Scientist: The surface this binder covers is a patch of helices and loops on uL22, a protein of the large ribosomal subunit from Bacteria candidate phyla. The target sequence is: MQAVAHTKYTRISSKKAVIVADLVRGMSIPEALNTLQFTPKKAARILYKLVHSATSNAISKIGETKLTEDDFIIKEIRVNGGPMIKRNQPRARGRAFLIRKRMSHITVVVETK

The binder is an antibody Fv, with its heavy chain (HC) and light chain (LC) each numbered sequentially. It starts as: VH: EVQLVESGGGLIQPGGSLRLSCVVSGFSLSKYLMSWIRQAPGKGLEWVSVINAGGGAKYADSVKGRFTISRDSSQNTLYLQMNSLRAEDTAVYYCARHKFYFDAWGQGTLVTVSS VL: DIQMTQSPSPLSASVGDRVTITCQASQDIEDSLNWYQQKPGKAPKLLIHDATDLHAGVPSRFSGSGSGTDFTFTISSLQPEDIATYYCQQADSYPFTFGGGTKVEIK

The predicted pose of the binder on its target:
Amino acid sequence: MQAVAHTKYTRISSKKAVIVADLVRGMSIPEALNTLQFTPKKAARILYKLVHSATSNAISKIGETKLTEDDFIIKEIRVNGGPMIKRNQPRARGRAFLIRKRMSHITVVVETK
Amino acid sequence: EVQLVESGGGLIQPGGSLRLSCVVSGFSLSKYLMSWIRQAPGKGLEWVSVINAGGGAKYADSVKGRFTISRDSSQNTLYLQMNSLRAEDTAVYYCARHKFYFDAWGQGTLVTVSS
Amino acid sequence: DIQMTQSPSPLSASVGDRVTITCQASQDIEDSLNWYQQKPGKAPKLLIHDATDLHAGVPSRFSGSGSGTDFTFTISSLQPEDIATYYCQQADSYPFTFGGGTKVEIK
Repeated sequence: MQAVAHTKYTRISSKKAVIVADLVRGMSIPEALNTLQFTPKKAARILYKLVHSATSNAISKIGETKLTEDDFIIKEIRVNGGPMIKRNQPRARGRAFLIRKRMSHITVVVETK
Repeated sequence: EVQLVESGGGLIQPGGSLRLSCVVSGFSLSKYLMSWIRQAPGKGLEWVSVINAGGGAKYADSVKGRFTISRDSSQNTLYLQMNSLRAEDTAVYYCARHKFYFDAWGQGTLVTVSS
Repeated sequence: DIQMTQSPSPLSASVGDRVTITCQASQDIEDSLNWYQQKPGKAPKLLIHDATDLHAGVPSRFSGSGSGTDFTFTISSLQPEDIATYYCQQADSYPFTFGGGTKVEIK
């Protein structure tokens, strides 16, 4: 039994997000949430919300009141780069504006143990 | 309204032990990290320890092995057990809640370690 | 450990002046930089988090800028109630560390 949560166009580079995703990939949900809480990176804040959301979605889908976070593991975390947001906009004039749009699409899949 | 109230400070001799308490209200301990931060008289701020909702903890090197952070969620209370106290542990000790920044602080409790 | 170097310390200014405090990190901390105000005898109070984001209820005369290693905190027009010591703090990695503080006084 699986459930998914996504976020798109998140302002974090995919490289930085992958580093944090690697910390928690395959963990039980309680362990993953604990690890993310102690990781003082923006990506950890984002992943914490996604893991929590995916788990809540899974519990809702099953509808059984006895299931808790302890019953789930992280099946998958995918981190993909967003579109080329920093295109050399002639109107943006200059490479400084190119720096801003490091973006990622992040997907978290949780499943029952 | 968020409140954090520290207690348990006082005068103690070097080598002694003391336990600080921080009673919280207005928020759930399960949603935040809780830290102790100290300030020696006339000095700056120093982070001491953090505990998460699951009981995992981290410590500053200066207190590792001597201090233990803990919590009792049923009483909404954070603790700092301080053993083998030294003169350099003299400070006002604050409890603070945070996720990535300390957005609520208690008033502090003074610990004085002196012969 | 990440060292945080704060300047000036201390600082005297007149009411209405623009006040600028700088903070330098010993390594790249991106925007993981917070600013706190501490009045005498009181606990610190969060003003700005993540380098630029004003905390709820904080007056708009306070602002922050910077990223990487160099950060600036500004009071656009100093008020008498702004007499305090200001601290920067990095939240990039444990142990979290604070700058040495800047005491702001009215001259």

Colleague: All the structures and outcomes here are computed predictions, with nothing measured. Residues marked HC or LC are the binder's, and unmarked ones are the target's.

Scientist: The first trial is HC A53L/G56S with LC S93A. The starting design has no reliable pose, so there are no old contacts to describe. Is the variant predicted to bind more tightly?

Colleague: Yes, much more tightly, and it becomes the best design so far. HC L53 lies against N34 and hydrogen-bonds to it through the backbone, while HC S56 grazes F38 and LC A93 grazes P40. Leucine's larger surface may help seat CDR-H2, though the three replacements cannot be separated.

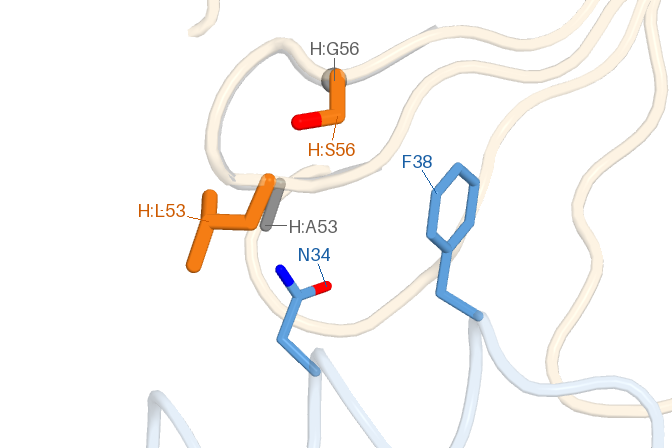
HC A53L/G56S by target N34 and F38, with the old binder overlaid on the new pose, old side chains gray, new ones orange and target residues blue. In every panel, a dashed line is a polar contact in that particular model; some don't hold up in repeat predictions, and the text doesn't count them.

Scientist: In CDR-L3, LC D92 makes a backbone hydrogen bond to K41, and LC F96 rests on P40. What happens to binding with LC D92K/F96L?

Colleague: Predicted binding deteriorates sharply, and no credible pose remains. A lysine beside K41 may be repelled, and leucine offers P40 no aromatic face.

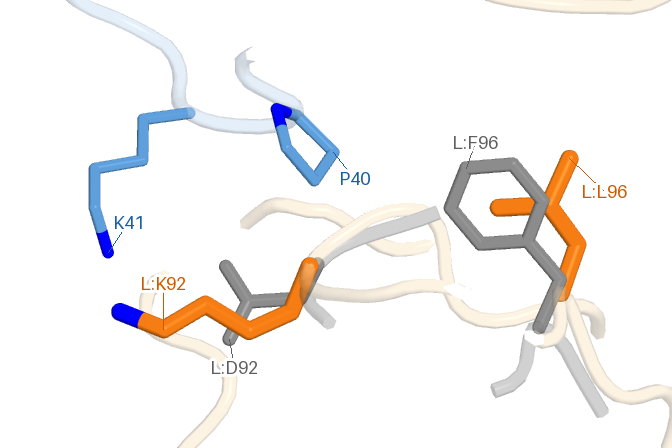
LC D92K/F96L near target P40 and K41.

Scientist: HC F100 in CDR-H3 nestles against L36, Q37, A44, R45 and Y48. HC H98 brushes Q37, and LC A91 brushes P40. Does HC H98N/F100Q with LC A91Y enhance binding?

Colleague: No, it is expected to reduce binding. The binder shifts, HC Q100 and LC Y91 both settle on P40, and HC N98 has no lasting contact. HC L53 trades its backbone bond to N34 for one to Q37. Glutamine is probably a poor substitute for a ring that spans five target residues.

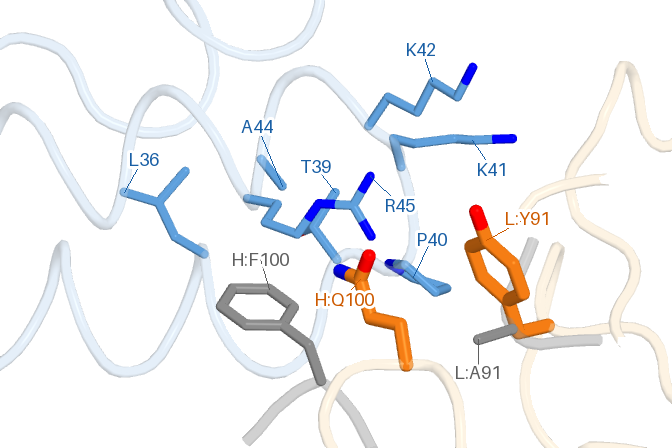
HC F100Q and LC A91Y near target L36, P40, A44 and R45.

Scientist: LC S32 in CDR-L1 hydrogen-bonds to R45, and LC A91 still just reaches P40. How does LC S32G/A91M affect recognition of the target?

Colleague: Modelled recognition improves, making this the best design so far. LC G32 only grazes R45, and LC M91 lightly touches P40 and R45. With a hydrogen bond lost, the contacts don't explain the gain. Perhaps glycine leaves room for the flexible methionine.

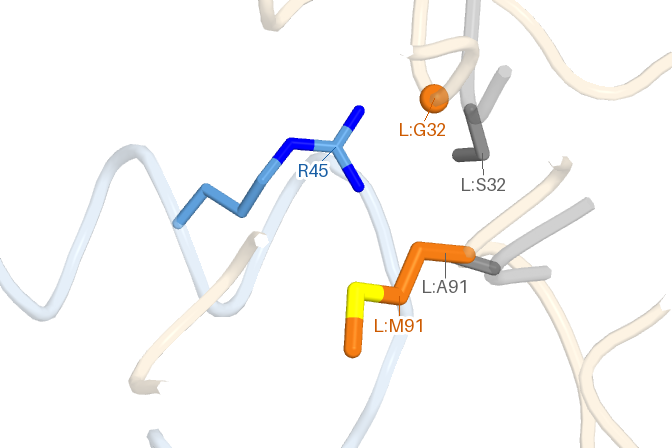
LC S32G/A91M beside target R45.

Scientist: HC L33 in CDR-H1 leans on Q37 and F38, HC V50 on F38, and HC L53 on N34. LC E30 forms a salt bridge with K16 and lies against K42. Would HC L33I/V50T/L53E with LC E30K be a gain or a loss?

Colleague: A large predicted loss, with no dependable pose. Reversing the charge at LC 30 sets a lysine against two target lysines, which plausibly hurts. The HC replacements could also disturb the nonpolar packing around N34 and F38.

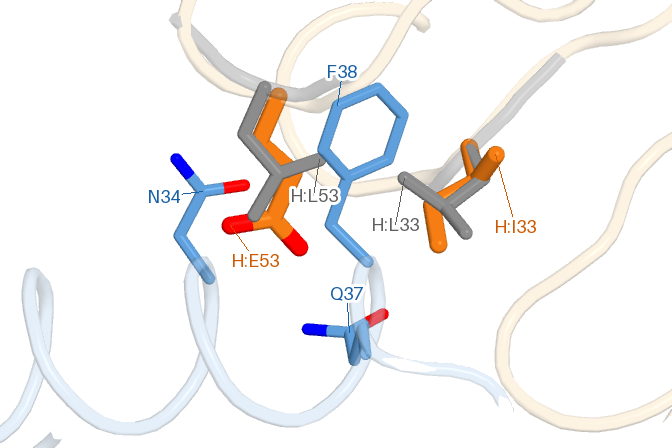
HC L33I/L53E overlaid on the earlier pose, with target N34, Q37 and F38.

Scientist: HC G54 skims N34. HC K99 lies along Q37 and hydrogen-bonds to Y48, while LC D53 in CDR-L2 has no stable contact. With HC G54S/K99L and LC D53E, is binding tightened or loosened?

Colleague: Loosened, by the look of the prediction. HC S54 gains a hydrogen bond to N34, but neither HC L99 nor LC E53 holds onto the target. The pose moves, and HC L33 leaves Q37 and F38. Leucine lacks lysine's reach and hydrogen-bonding tip, which may be the cost.

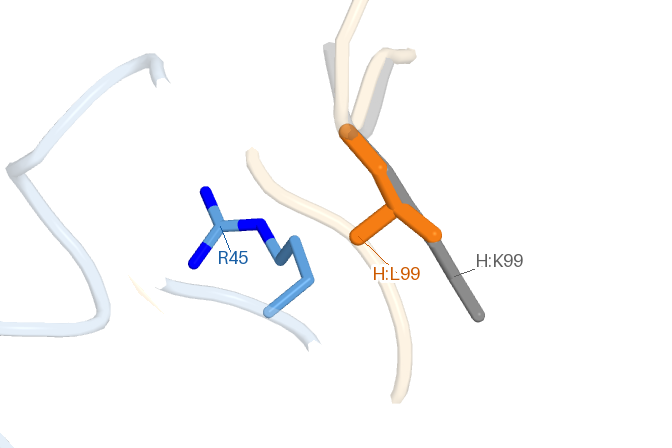
HC K99L near target R45, with the old binder overlaid on the new pose.

Scientist: HC L53 has its backbone bond to N34 and LC D50 a salt bridge to R45. LC D92 now holds K41 by both a salt bridge and a backbone bond. Does HC L53P with LC D50Y/D92L bind more tightly than the best design so far?

Colleague: No, far less tightly in the prediction, which finds no convincing pose. Two acids facing positive residues disappear together. Proline also has no backbone NH and restricts the loop's shape, so any of the three could contribute.

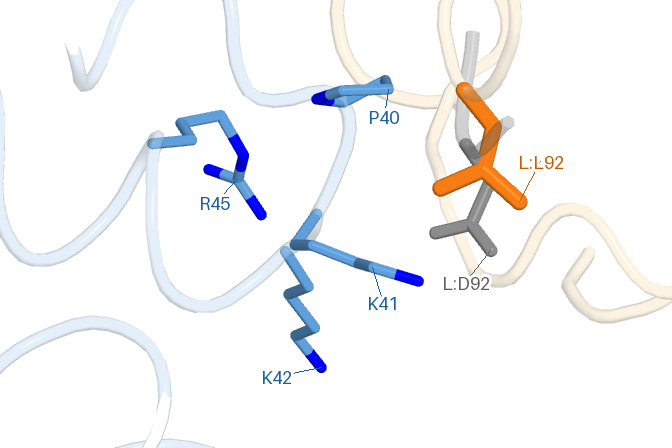
LC D92L near target P40, K41, K42 and R45.

Scientist: Take HC K99, with its hold on Q37 and Y48, and LC D92, paired with K41. What happens with HC K99E and LC D92Y?

Colleague: Computed binding deteriorates greatly. HC E99 finds a salt bridge with K49, and LC Y92 lies against P40 and K41, hydrogen-bonding to the P40 backbone. But the binder shifts, so HC L53 loses N34 and HC L33 loses F38. The new contacts apparently cannot make up for those given up.

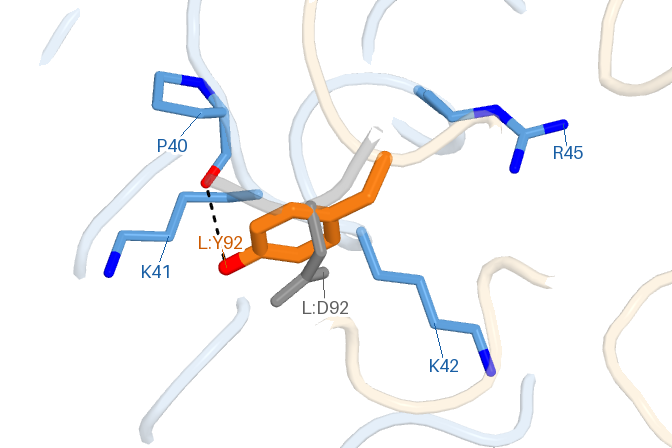
LC D92Y with target P40, K41, K42 and R45.

Scientist: LC Y94 covers F38 and P40 and hydrogen-bonds to the F38 backbone. HC S56 also rests on F38, and HC G54 skims N34. Does HC G54A/S56I with LC Y94R enhance binding?

Colleague: No, predicted binding falls steeply and the pose becomes uncertain. Arginine probably fits those two rings less well than tyrosine does, and it adds positive charge near a basic surface. The bulkier CDR-H2 residues might crowd the site too.

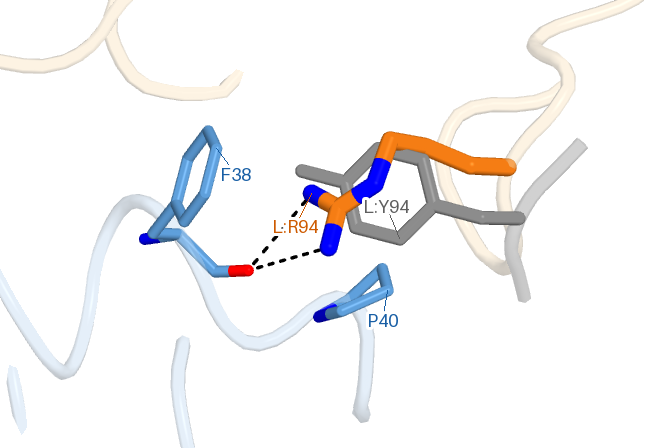
LC Y94R near target F38 and P40.

Scientist: HC L33 meets Q37 and F38, HC N52 meets N34 and F38, and HC L53 sits on N34. LC D31 forms salt bridges with K42 and R45. What is the effect of HC L33F/N52Y/L53K with LC D31E on recognition?

Colleague: Modelled recognition suffers badly, with no trustworthy pose. Two new aromatic rings may overfill the space around F38. LC E31 keeps the charge but lengthens the side chain, and its own effect is unknown.

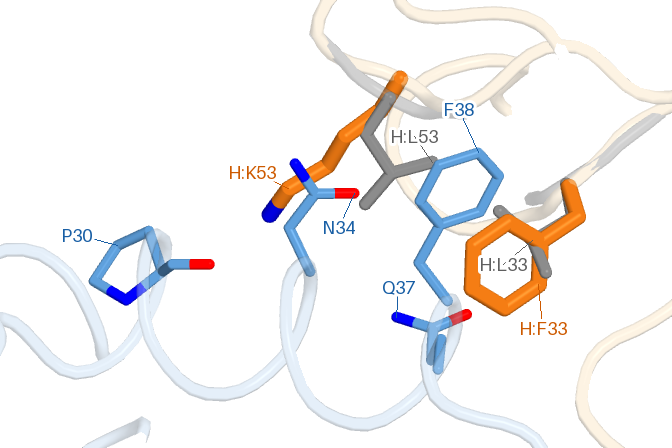
HC L33F/L53K overlaid on the earlier pose, with target P30, N34, Q37 and F38.

Scientist: HC K58 lies against F38, LC A93 brushes P40 and K41, LC Y94 spans F38 and P40, and LC F96 rests on P40. Would HC K58Y with LC A93M/Y94I/F96M be a gain or a loss?

Colleague: A heavy loss in the prediction, and the binder has no clear placement. Both CDR-L3 rings on P40 go, along with the tyrosine hydroxyl. Proline packs well against aromatic faces, so greasy side chains alone may not be enough.

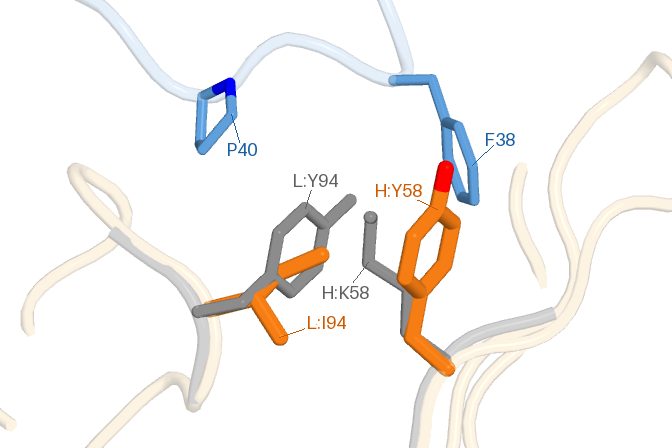
HC K58Y and LC Y94I overlaid on the earlier pose, with target F38 and P40.

Scientist: HC L33 packs against Q37 and F38, while HC G54 and LC G32 just reach N34 and R45, respectively. With HC L33R/G54R and LC G32L, is binding tightened or loosened?

Colleague: Greatly loosened, the model suggests, and it settles on no pose. Both glycines give way to large residues, and two positive charges approach an already basic target. Crowding and repulsion are both plausible.

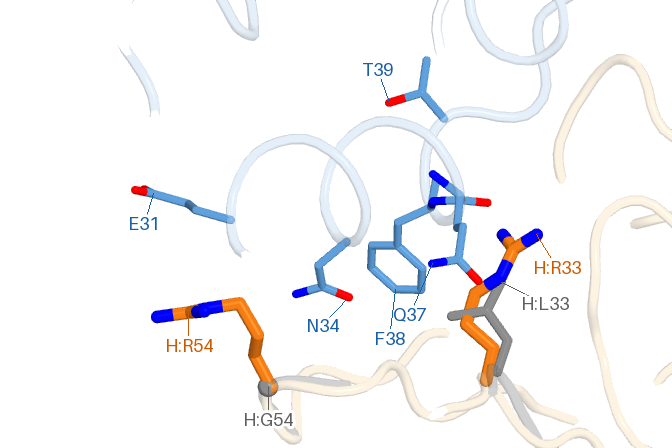
HC L33R/G54R overlaid on the earlier pose, with target E31, N34, Q37 and F38.

Scientist: HC V50 touches F38, and LC D92 has its salt bridge and backbone bond to K41. Does HC V50T with LC D92Y bind more tightly?

Colleague: No, predicted binding is much weaker, without a reliable pose. Threonine puts a hydroxyl by the F38 ring, and tyrosine removes the acid facing K41. Each has appeared in another poor variant, but neither has been tried alone.

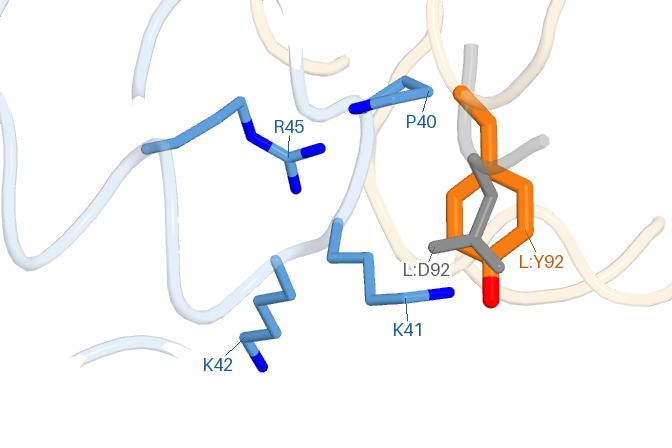
LC D92Y beside target P40, K41, K42 and R45.

Scientist: HC N52 lies against N34 and F38, and HC F100 against L36, Q37, R45 and Y48. What happens with HC N52S/F100M?

Colleague: Expected binding deteriorates severely, and no firm pose emerges. Serine reaches less far, and methionine, though hydrophobic, lacks a flat ring. Together with the glutamine variant, this suggests that shape matters at HC 100.

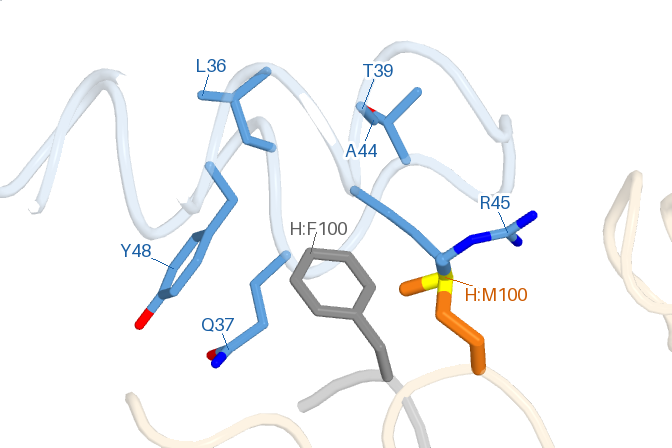
HC F100M near target L36, Q37, A44, R45 and Y48.

Scientist: HC V50 contacts F38, HC L53 contacts N34, and LC Y94 bonds to the F38 backbone while covering F38 and P40. Does HC V50R/L53S with LC Y94F enhance binding?

Colleague: No, it greatly reduces computed binding and leaves the pose unresolved. Phenylalanine keeps the ring but drops the hydroxyl, serine offers N34 less surface, and arginine may not fit in valine's place. Their shares can't be separated.

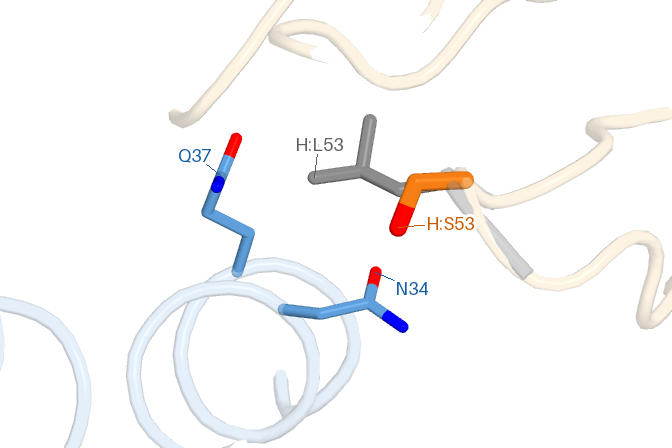
HC L53S overlaid on the earlier pose, with target N34 and Q37.

Scientist: HC G54 skims N34, HC H98 brushes Q37, LC D53 has no stable contact, and LC D92 pairs with K41. How does HC G54S/H98L with LC D53E/D92E affect recognition?

Colleague: Predicted recognition improves, and this becomes the best design so far. HC S54 hydrogen-bonds to N34, HC L98 still brushes Q37, and LC E53 stays clear of the target. LC E92 keeps the backbone bond to K41 and lies along it, adds a bond to the K42 backbone, and makes its salt bridge with R45 instead. HC K99 gains packing on Y48, while LC Y94 loses its packing on F38.

Glutamate's extra reach may help, though no replacement is isolated. HC G54S and LC D53E also appeared in the weaker variant with HC K99L, which casts suspicion on that leucine.

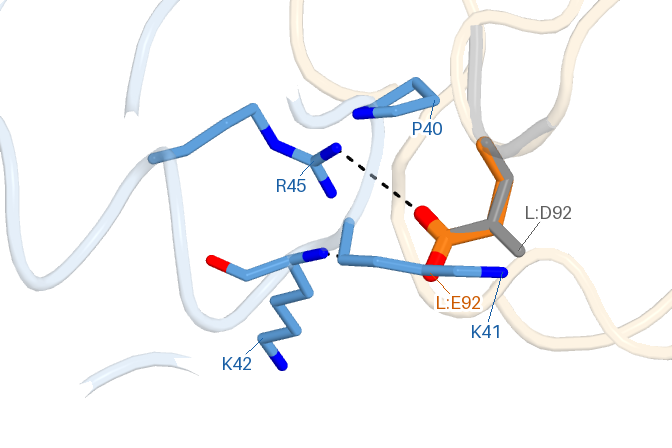
LC D92E with target P40, K41, K42 and R45.

Scientist: Which design is best overall?

Colleague: That last one, which carries HC A53L/G54S/G56S/H98L and LC S32G/D53E/A91M/D92E/S93A. It is predicted to bind far better than the start, although confidence in its interface is only moderate. Its sequence is: VH: EVQLVESGGGLIQPGGSLRLSCVVSGFSLSKYLMSWIRQAPGKGLEWVSVINLSGSAKYADSVKGRFTISRDSSQNTLYLQMNSLRAEDTAVYYCARLKFYFDAWGQGTLVTVSS VL: DIQMTQSPSPLSASVGDRVTITCQASQDIEDGLNWYQQKPGKAPKLLIHDATELHAGVPSRFSGSGSGTDFTFTISSLQPEDIATYYCQQMEAYPFTFGGGTKVEIK

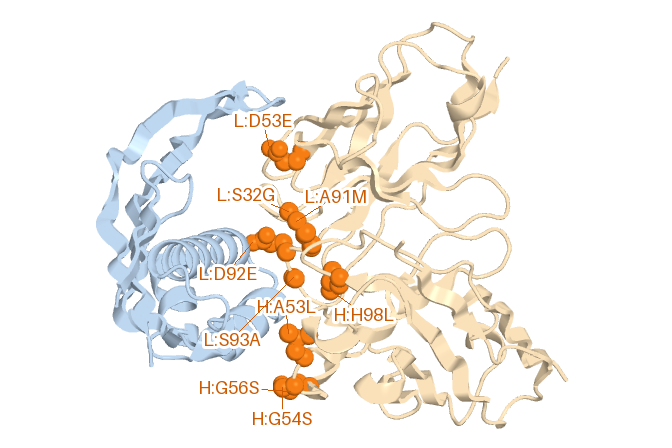
The whole final complex, with the target pale blue, the binder pale orange and side chains that differ from the start as orange spheres.

Scientist: So what does this target want from a binder?

Colleague: The predictions favor acids at LC 30, 31, 50 and 92, facing the positive cluster of K16, K41, K42 and R45. They favor aromatic rings at LC Y94 and LC F96 over P40, and at HC F100 against L36, Q37, A44, R45 and Y48. HC K99 supplies a long side chain that hydrogen-bonds to Y48, and LC M91 packs against R45.

Around N34, Q37 and F38, they favor leucines at HC 33 and 53 and small polar residues at HC 52, 54 and 56, with HC K58 along F38. Since replacements always came in groups, each preference is an inference. The changes to avoid appear to be removing or reversing those acids, giving up the rings or HC K99, and pushing bulky or charged residues into the space around N34 and F38.